Changing a minibinder against a Rhizobium DUF3558 protein

A tryptophan on a beta strand, with methionine, proline and acidic residues nearby, marks this site on a DUF3558 domain-containing protein from Rhizobium. The binder is a helical minibinder of 63 residues.

Target sequence: MALGKQLVSAAVAAFMGGVAHAADGPFGVSMGENPDTVGCKPTEIAGVYRCATLPKPHSAFEFYAVKSTPETGICWVKGIGTDIDTNAAGSSIRSKVDELGEQIALTYGKSEHDDWLMPGSIWSDYEDWMMGLLKDERIYAYKWSDPAKNALVLVYLSASASNSTTAYPVVEFSFSNKAKCDELIKKQEAGSF

Starting binder: MEPTEEERKIFKAAYDKFYELKKNDPNLTEEEFLKAKERFLEKFPKLTKEIDKYLDAFYFKNF

Folding the sequences together gives this model.
Amino acid sequence: MALGKQLVSAAVAAFMGGVAHAADGPFGVSMGENPDTVGCKPTEIAGVYRCATLPKPHSAFEFYAVKSTPETGICWVKGIGTDIDTNAAGSSIRSKVDELGEQIALTYGKSEHDDWLMPGSIWSDYEDWMMGLLKDERIYAYKWSDPAKNALVLVYLSASASNSTTAYPVVEFSFSNKAKCDELIKKQEAGSF
Amino acid sequence: MEPTEEERKIFKAAYDKFYELKKNDPNLTEEEFLKAKERFLEKFPKLTKEIDKYLDAFYFKNF
């Protein structure tokens, strides 16, 4: 019975259900796929799976997460970037997020750029940029609200801080089944009672 | 240019409310978040665009 897992991985790179046209989504993931088939493992968070890699990984990301239910299949994909050392003004992380935004735009077109500090933030000086990011008072992001491809309804690329001198890019892709997926996960959790 | 004292209080209230929401319901659905956001924005008809933008980014970063 090598038809199962090994032949699918070896001789039938052209396996039936995913024959070629299923591989075009973010990181090679299409809406509705099974987390097991893309190599993801469950986490303690309902509906969330962690993936060390995906079919088409990108070097900027250390690992991935997907959200899924049995009814919807995969509804959301997230890339968690590798940490980058940066100065207090965030020069390196801003450059990295800008570079990724350009790469993503090759597929999804023009984005909205948000470079914004919360009014009233104490982190308003040049060298407070990373503290603003760390405290969730600064937004540095690119948003695609109508990506019009791969069954996506949203792409969101942003900078996150690990500490005052270390940051990483995060990207998330929401498929059109995300709302149903979230509803089902919430319902599933309530069913424990 | 400089936010007023009232504007600073409004943004802090938004931050505090939605940070507690994240802490207390990590499985919050997007629909539930949007409903909470709408209720908050009804209280502060000025600054609606700025608060809306901030809370959208907060959602994507934290949920």

All structures and binding effects here are computed, not measured, and may be mistaken. Each variant changes the binder and is compared with the parent, the best design so far.

1. What does Ala57Gly do in helix 3, when the starting binder has no reliable placement on the target? The change is predicted to be deleterious and is dropped. The variant cannot be placed either, so no contacts explain the result.

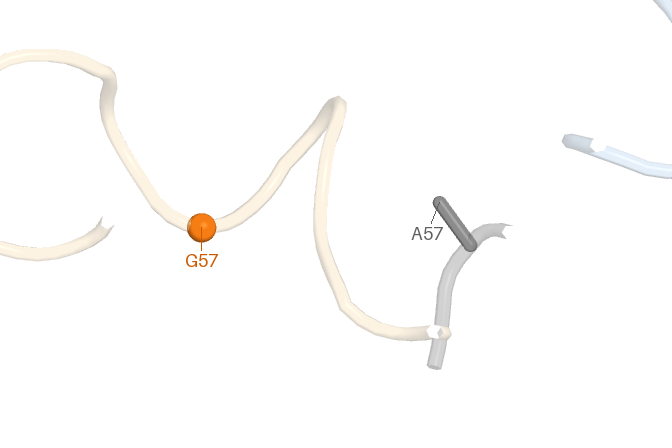
Ala57Gly, with the old residue gray and the new orange; target residues, blue elsewhere, are too distant to draw. These views use one predicted model apiece and draw its polar contacts as dashes; the text follows the consensus of the predictions, so the two can differ.

2. What if Ala57Gly comes with Lys12Arg in helix 1, Asn27Phe in a loop and Phe60Tyr in helix 3? The set is predicted to be beneficial and becomes the parent. Arg12 forms a salt bridge with target Glu137, Phe27 rests against target Ala46, Ile185 and Glu189, and Tyr60 meets target Leu154 and Tyr156. Gly57 only grazes target Ile139 and Tyr156. Charge pairing and aromatic packing probably settle the binder, though no single change can be credited.

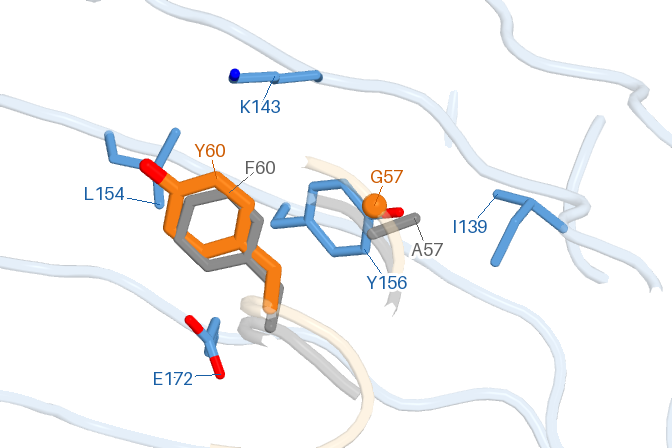
Phe60Tyr and Ala57Gly with target Ile139, Lys143, Leu154, Tyr156 and Glu172.

3. How do Phe11His, Arg12Gln, Phe27Pro and Tyr59His fare? Phe11 lies against target Trp116, Met118 and Pro119, Tyr59 brushes target Lys178 and Asp182, and Arg12 and Phe27 sit as just described. The combination is predicted to be strongly deleterious. No dependable complex emerges, plausibly because nonpolar rings and a salt bridge disappear together.

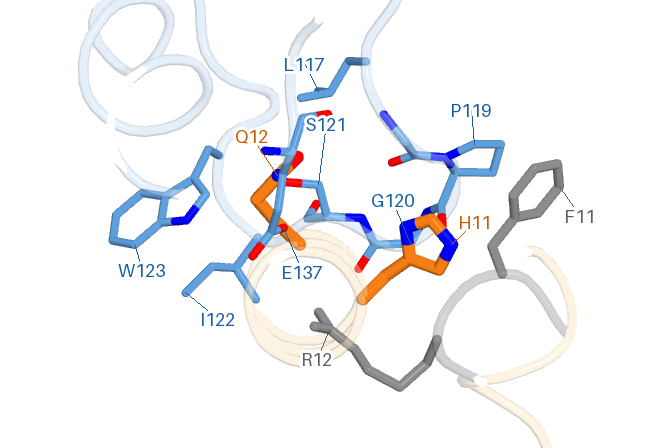
Phe11His and Arg12Gln with target Met118, Pro119 and Glu137.

4. Does Glu30Leu matter in helix 2, where the glutamate has no lasting target contact? It is predicted to be strongly deleterious. The binder's placement becomes uncertain, which the parent's contacts do not explain.

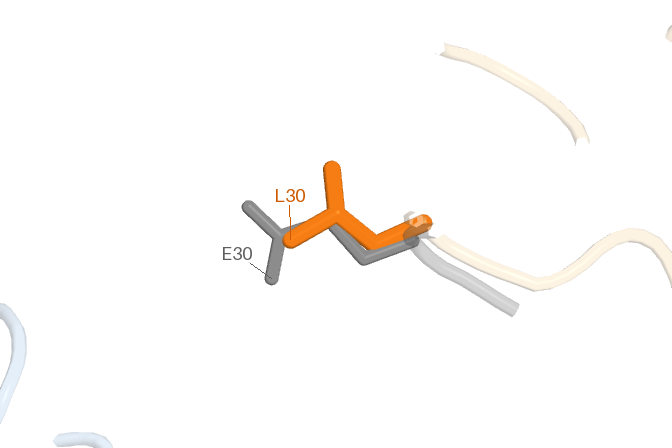
Glu30Leu, with no target residue near enough to show.

5. What follows from Glu50Ala in helix 3, where the glutamate just reaches target Trp116? The prediction is strongly deleterious, with no clear binding arrangement. Alanine may be too short to reach the ring, although so light a contact is a thin explanation.

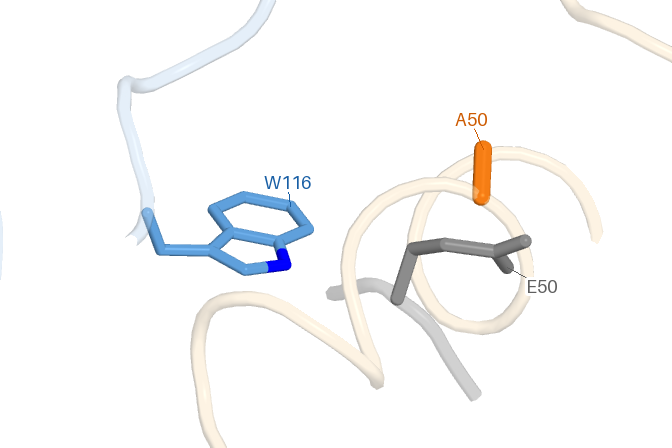
Glu50Ala beside target Trp116.

6. What about Tyr15Val in helix 1 with Phe27Ile, Leu28Gln and Thr29Asn in the loop? Tyr15 skims target Lys135 and Asp136, and Leu28 skims target Lys186. Phe27 covers the patch around target Ile185, while Thr29 leans on target Asp182. This variant is predicted to be strongly deleterious and has no settled position. Disturbed loop packing is one possible cause.

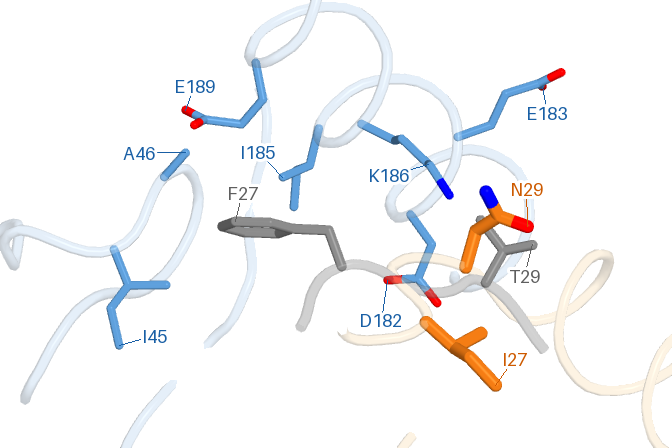
Phe27Ile and Thr29Asn with target Ala46, Asp182, Ile185 and Glu189.

7. How does the parent respond to Ile10Ala, Lys17Glu, Lys53Val and Phe63His? Of the old residues, only Lys53 in helix 3 makes steady contact, lying against target Trp116 and pairing with target Asp114. Predicted to be strongly beneficial, all four changes are carried forward. Val53 packs against target Asp114, Trp116 and Ile139, and terminal His63 makes a backbone hydrogen bond to target Lys67. In helix 1, Tyr19 gains a hydrogen bond to target Asp136 and Arg12 reaches target Met118, while Pro3, Arg8 and Phe11 lose contacts. Compact, nonpolar valine may suit the tryptophan's surroundings, but its effect is not isolated.

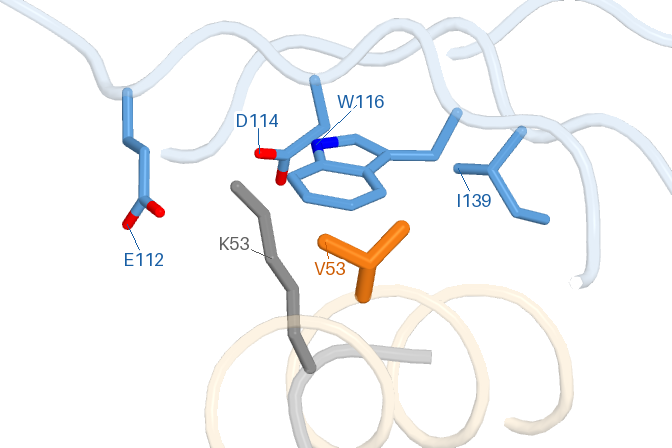
Lys53Val with target Glu112, Asp114, Trp116 and Ile139.

8. What happens when Asp56Glu lengthens a helix 3 residue that pairs with target Lys143? The change is predicted to be strongly deleterious. Glu56 keeps the salt bridge, but binder Glu30 loses the links to target Lys178 and Asp182 that it has in this parent, and binder Glu31 nears the like charge of target Glu183. The extra length may shift the binder.

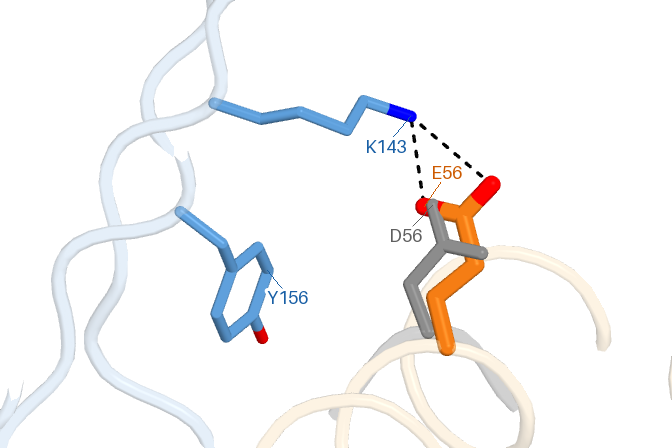
Asp56Glu with target Lys143 and Tyr156.

9. What does Glu50Val do, with the glutamate now resting on target Trp116? It is predicted to be strongly beneficial and joins the parent. Val50 touches target Trp116 and Pro119, although binder Tyr54 lets go of target Leu117. Valine probably supplies nonpolar bulk that alanine, tried in an earlier parent, lacks.

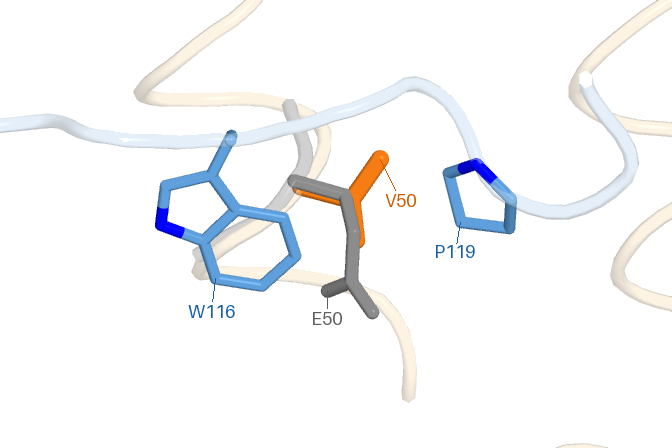
Glu50Val with target Trp116 and Pro119.

10. How does Arg12Met fare, given that the arginine lies along target Met118 and pairs with target Glu137? The predicted effect is strongly deleterious. Met12 touches target Pro119 instead, which apparently cannot make up for the salt bridge.

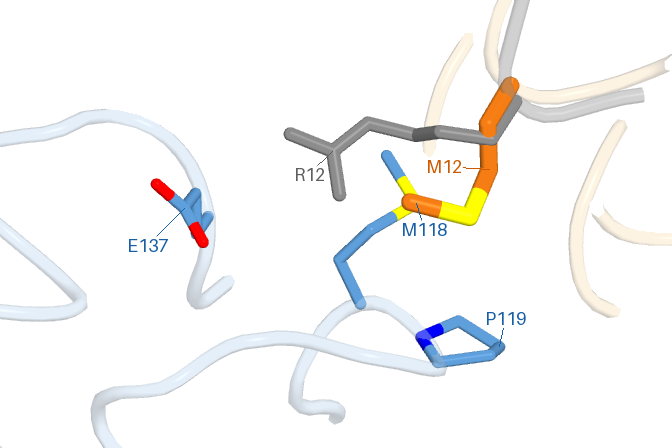
Arg12Met with target Met118, Pro119 and Glu137.

11. What comes of Phe27Met, Asp52Tyr, Val53His and Tyr59Asp? Phe27 now also covers target Ile45, Asp52 pairs with target Lys143 near target Glu112 and Asp114, Val53 sits on target Trp116, and Tyr59 grazes target Lys178 and Asp182. Together they are predicted to be strongly deleterious, leaving the complex undefined. A lost salt bridge or a polar histidine at a packing position could contribute.

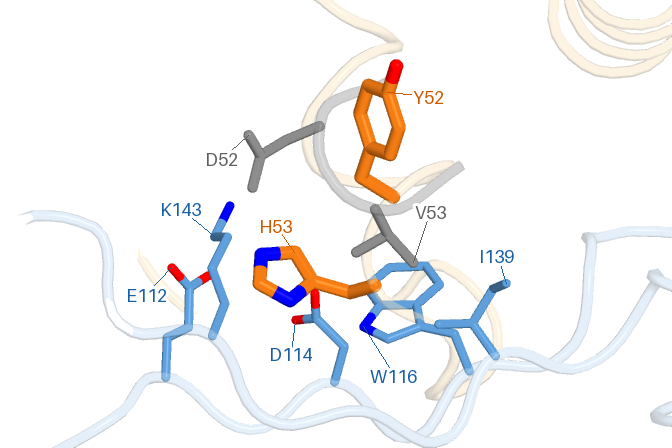
Val53His and Asp52Tyr with target Glu112, Asp114, Trp116, Ile139 and Lys143.

12. And Arg12Tyr, Glu30Asn, Val53Ile and Tyr59Ala? Arg12 and Glu30 pair with target Glu137 and Lys178 respectively, and Val53 and Tyr59 sit as before. This set is also predicted to be strongly deleterious, and the binder cannot be placed reliably. Lost charge pairs may be responsible, so isoleucine itself cannot be judged.

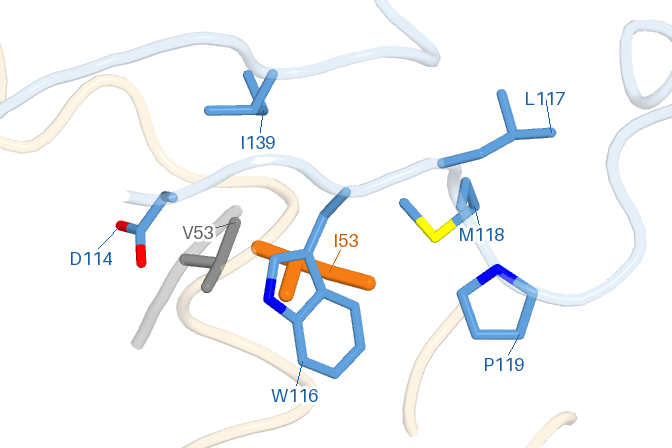
Val53Ile with target Asp114, Trp116 and Ile139.

13. What does Arg12Tyr do alone, next to target Met118 and Glu137? By itself it is predicted to be strongly deleterious. Tyr12 still meets target Met118, and binder Tyr54 regains a hydrogen bond to the backbone of target Leu117, but the salt bridge is gone. As with methionine, packing seems a poor substitute for arginine's charged tip.

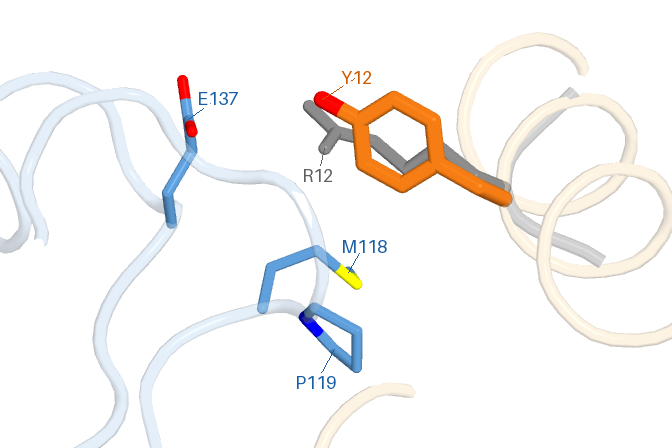
Arg12Tyr with target Met118, Pro119 and Glu137.

14. What about Phe11His alone, where the phenyl ring lies against target Met118? The change is predicted to be strongly deleterious. His11 keeps that contact, binder Pro3 reaches target Pro119, and binder Asp25 pairs with target Lys186. However, Arg12 loses its salt bridge to target Glu137 and Tyr19 leaves target Asp136, suggesting that the smaller, more polar ring repositions helix 1.

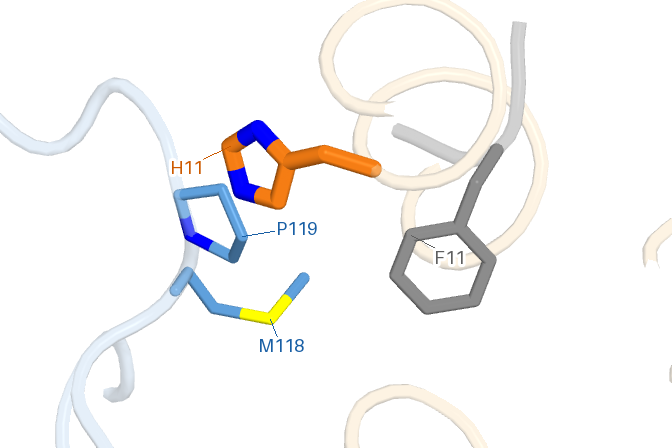
Phe11His with target Met118 and Pro119.

15. How do Tyr15His, Tyr19Ile, Phe27Leu and Asp56Lys combine? In order, the old residues engage the target's Met118, Asp136, Ile185 patch and Lys143. The variant is predicted to be strongly deleterious, with no trustworthy placement. Lys56 may repel target Lys143, and Ile19 cannot supply tyrosine's hydrogen bond, but these effects are not separated.

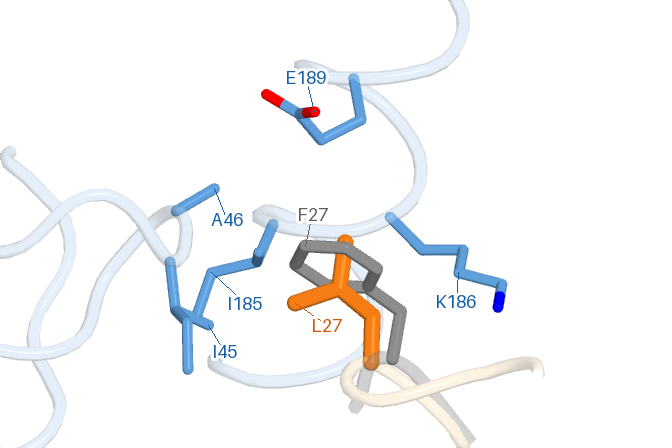
Phe27Leu with target Ile45, Ala46, Ile185, Lys186 and Glu189.

The best design overall is variant 9, predicted to be far better than the start. It carries Ile10Ala, Lys12Arg, Lys17Glu, Asn27Phe, Glu50Val, Lys53Val, Ala57Gly, Phe60Tyr and Phe63His.

Final binder: MEPTEEERKAFRAAYDEFYELKKNDPFLTEEEFLKAKERFLEKFPKLTKVIDVYLDGFYYKNH

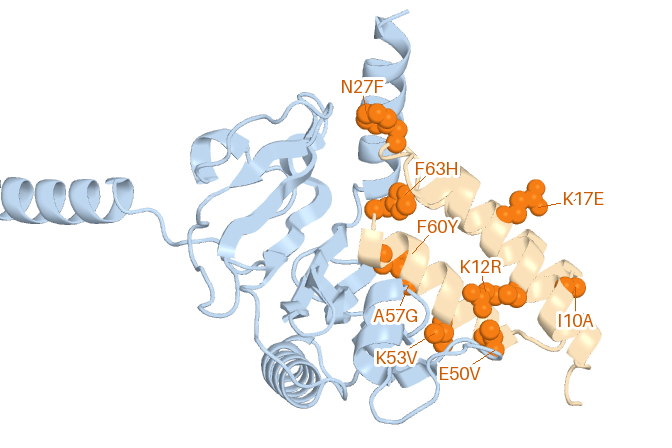
The final complex, with the target pale blue, the binder pale orange and changed side chains as orange spheres.

The predictions favor compact nonpolar side chains around target Trp116: valine at binder position 50 and, less directly supported, at 53. In helix 1 they favor Phe11 against target Met118 and Arg12 paired with target Glu137. Other modelled aromatic contacts, none tested singly, put Phe27 on target Ile45 and Ile185, Tyr19 on target Asp136, Tyr54 along the target backbone near Trp116, and Tyr60 on target Leu154 and Tyr156. Among the acidic residues, they favor the short Asp56 facing target Lys143 and Glu30 facing target Lys178. They disfavor uncharged residues at binder position 12, histidine at 11, leucine at 30, alanine at 50 and the longer glutamate at 56.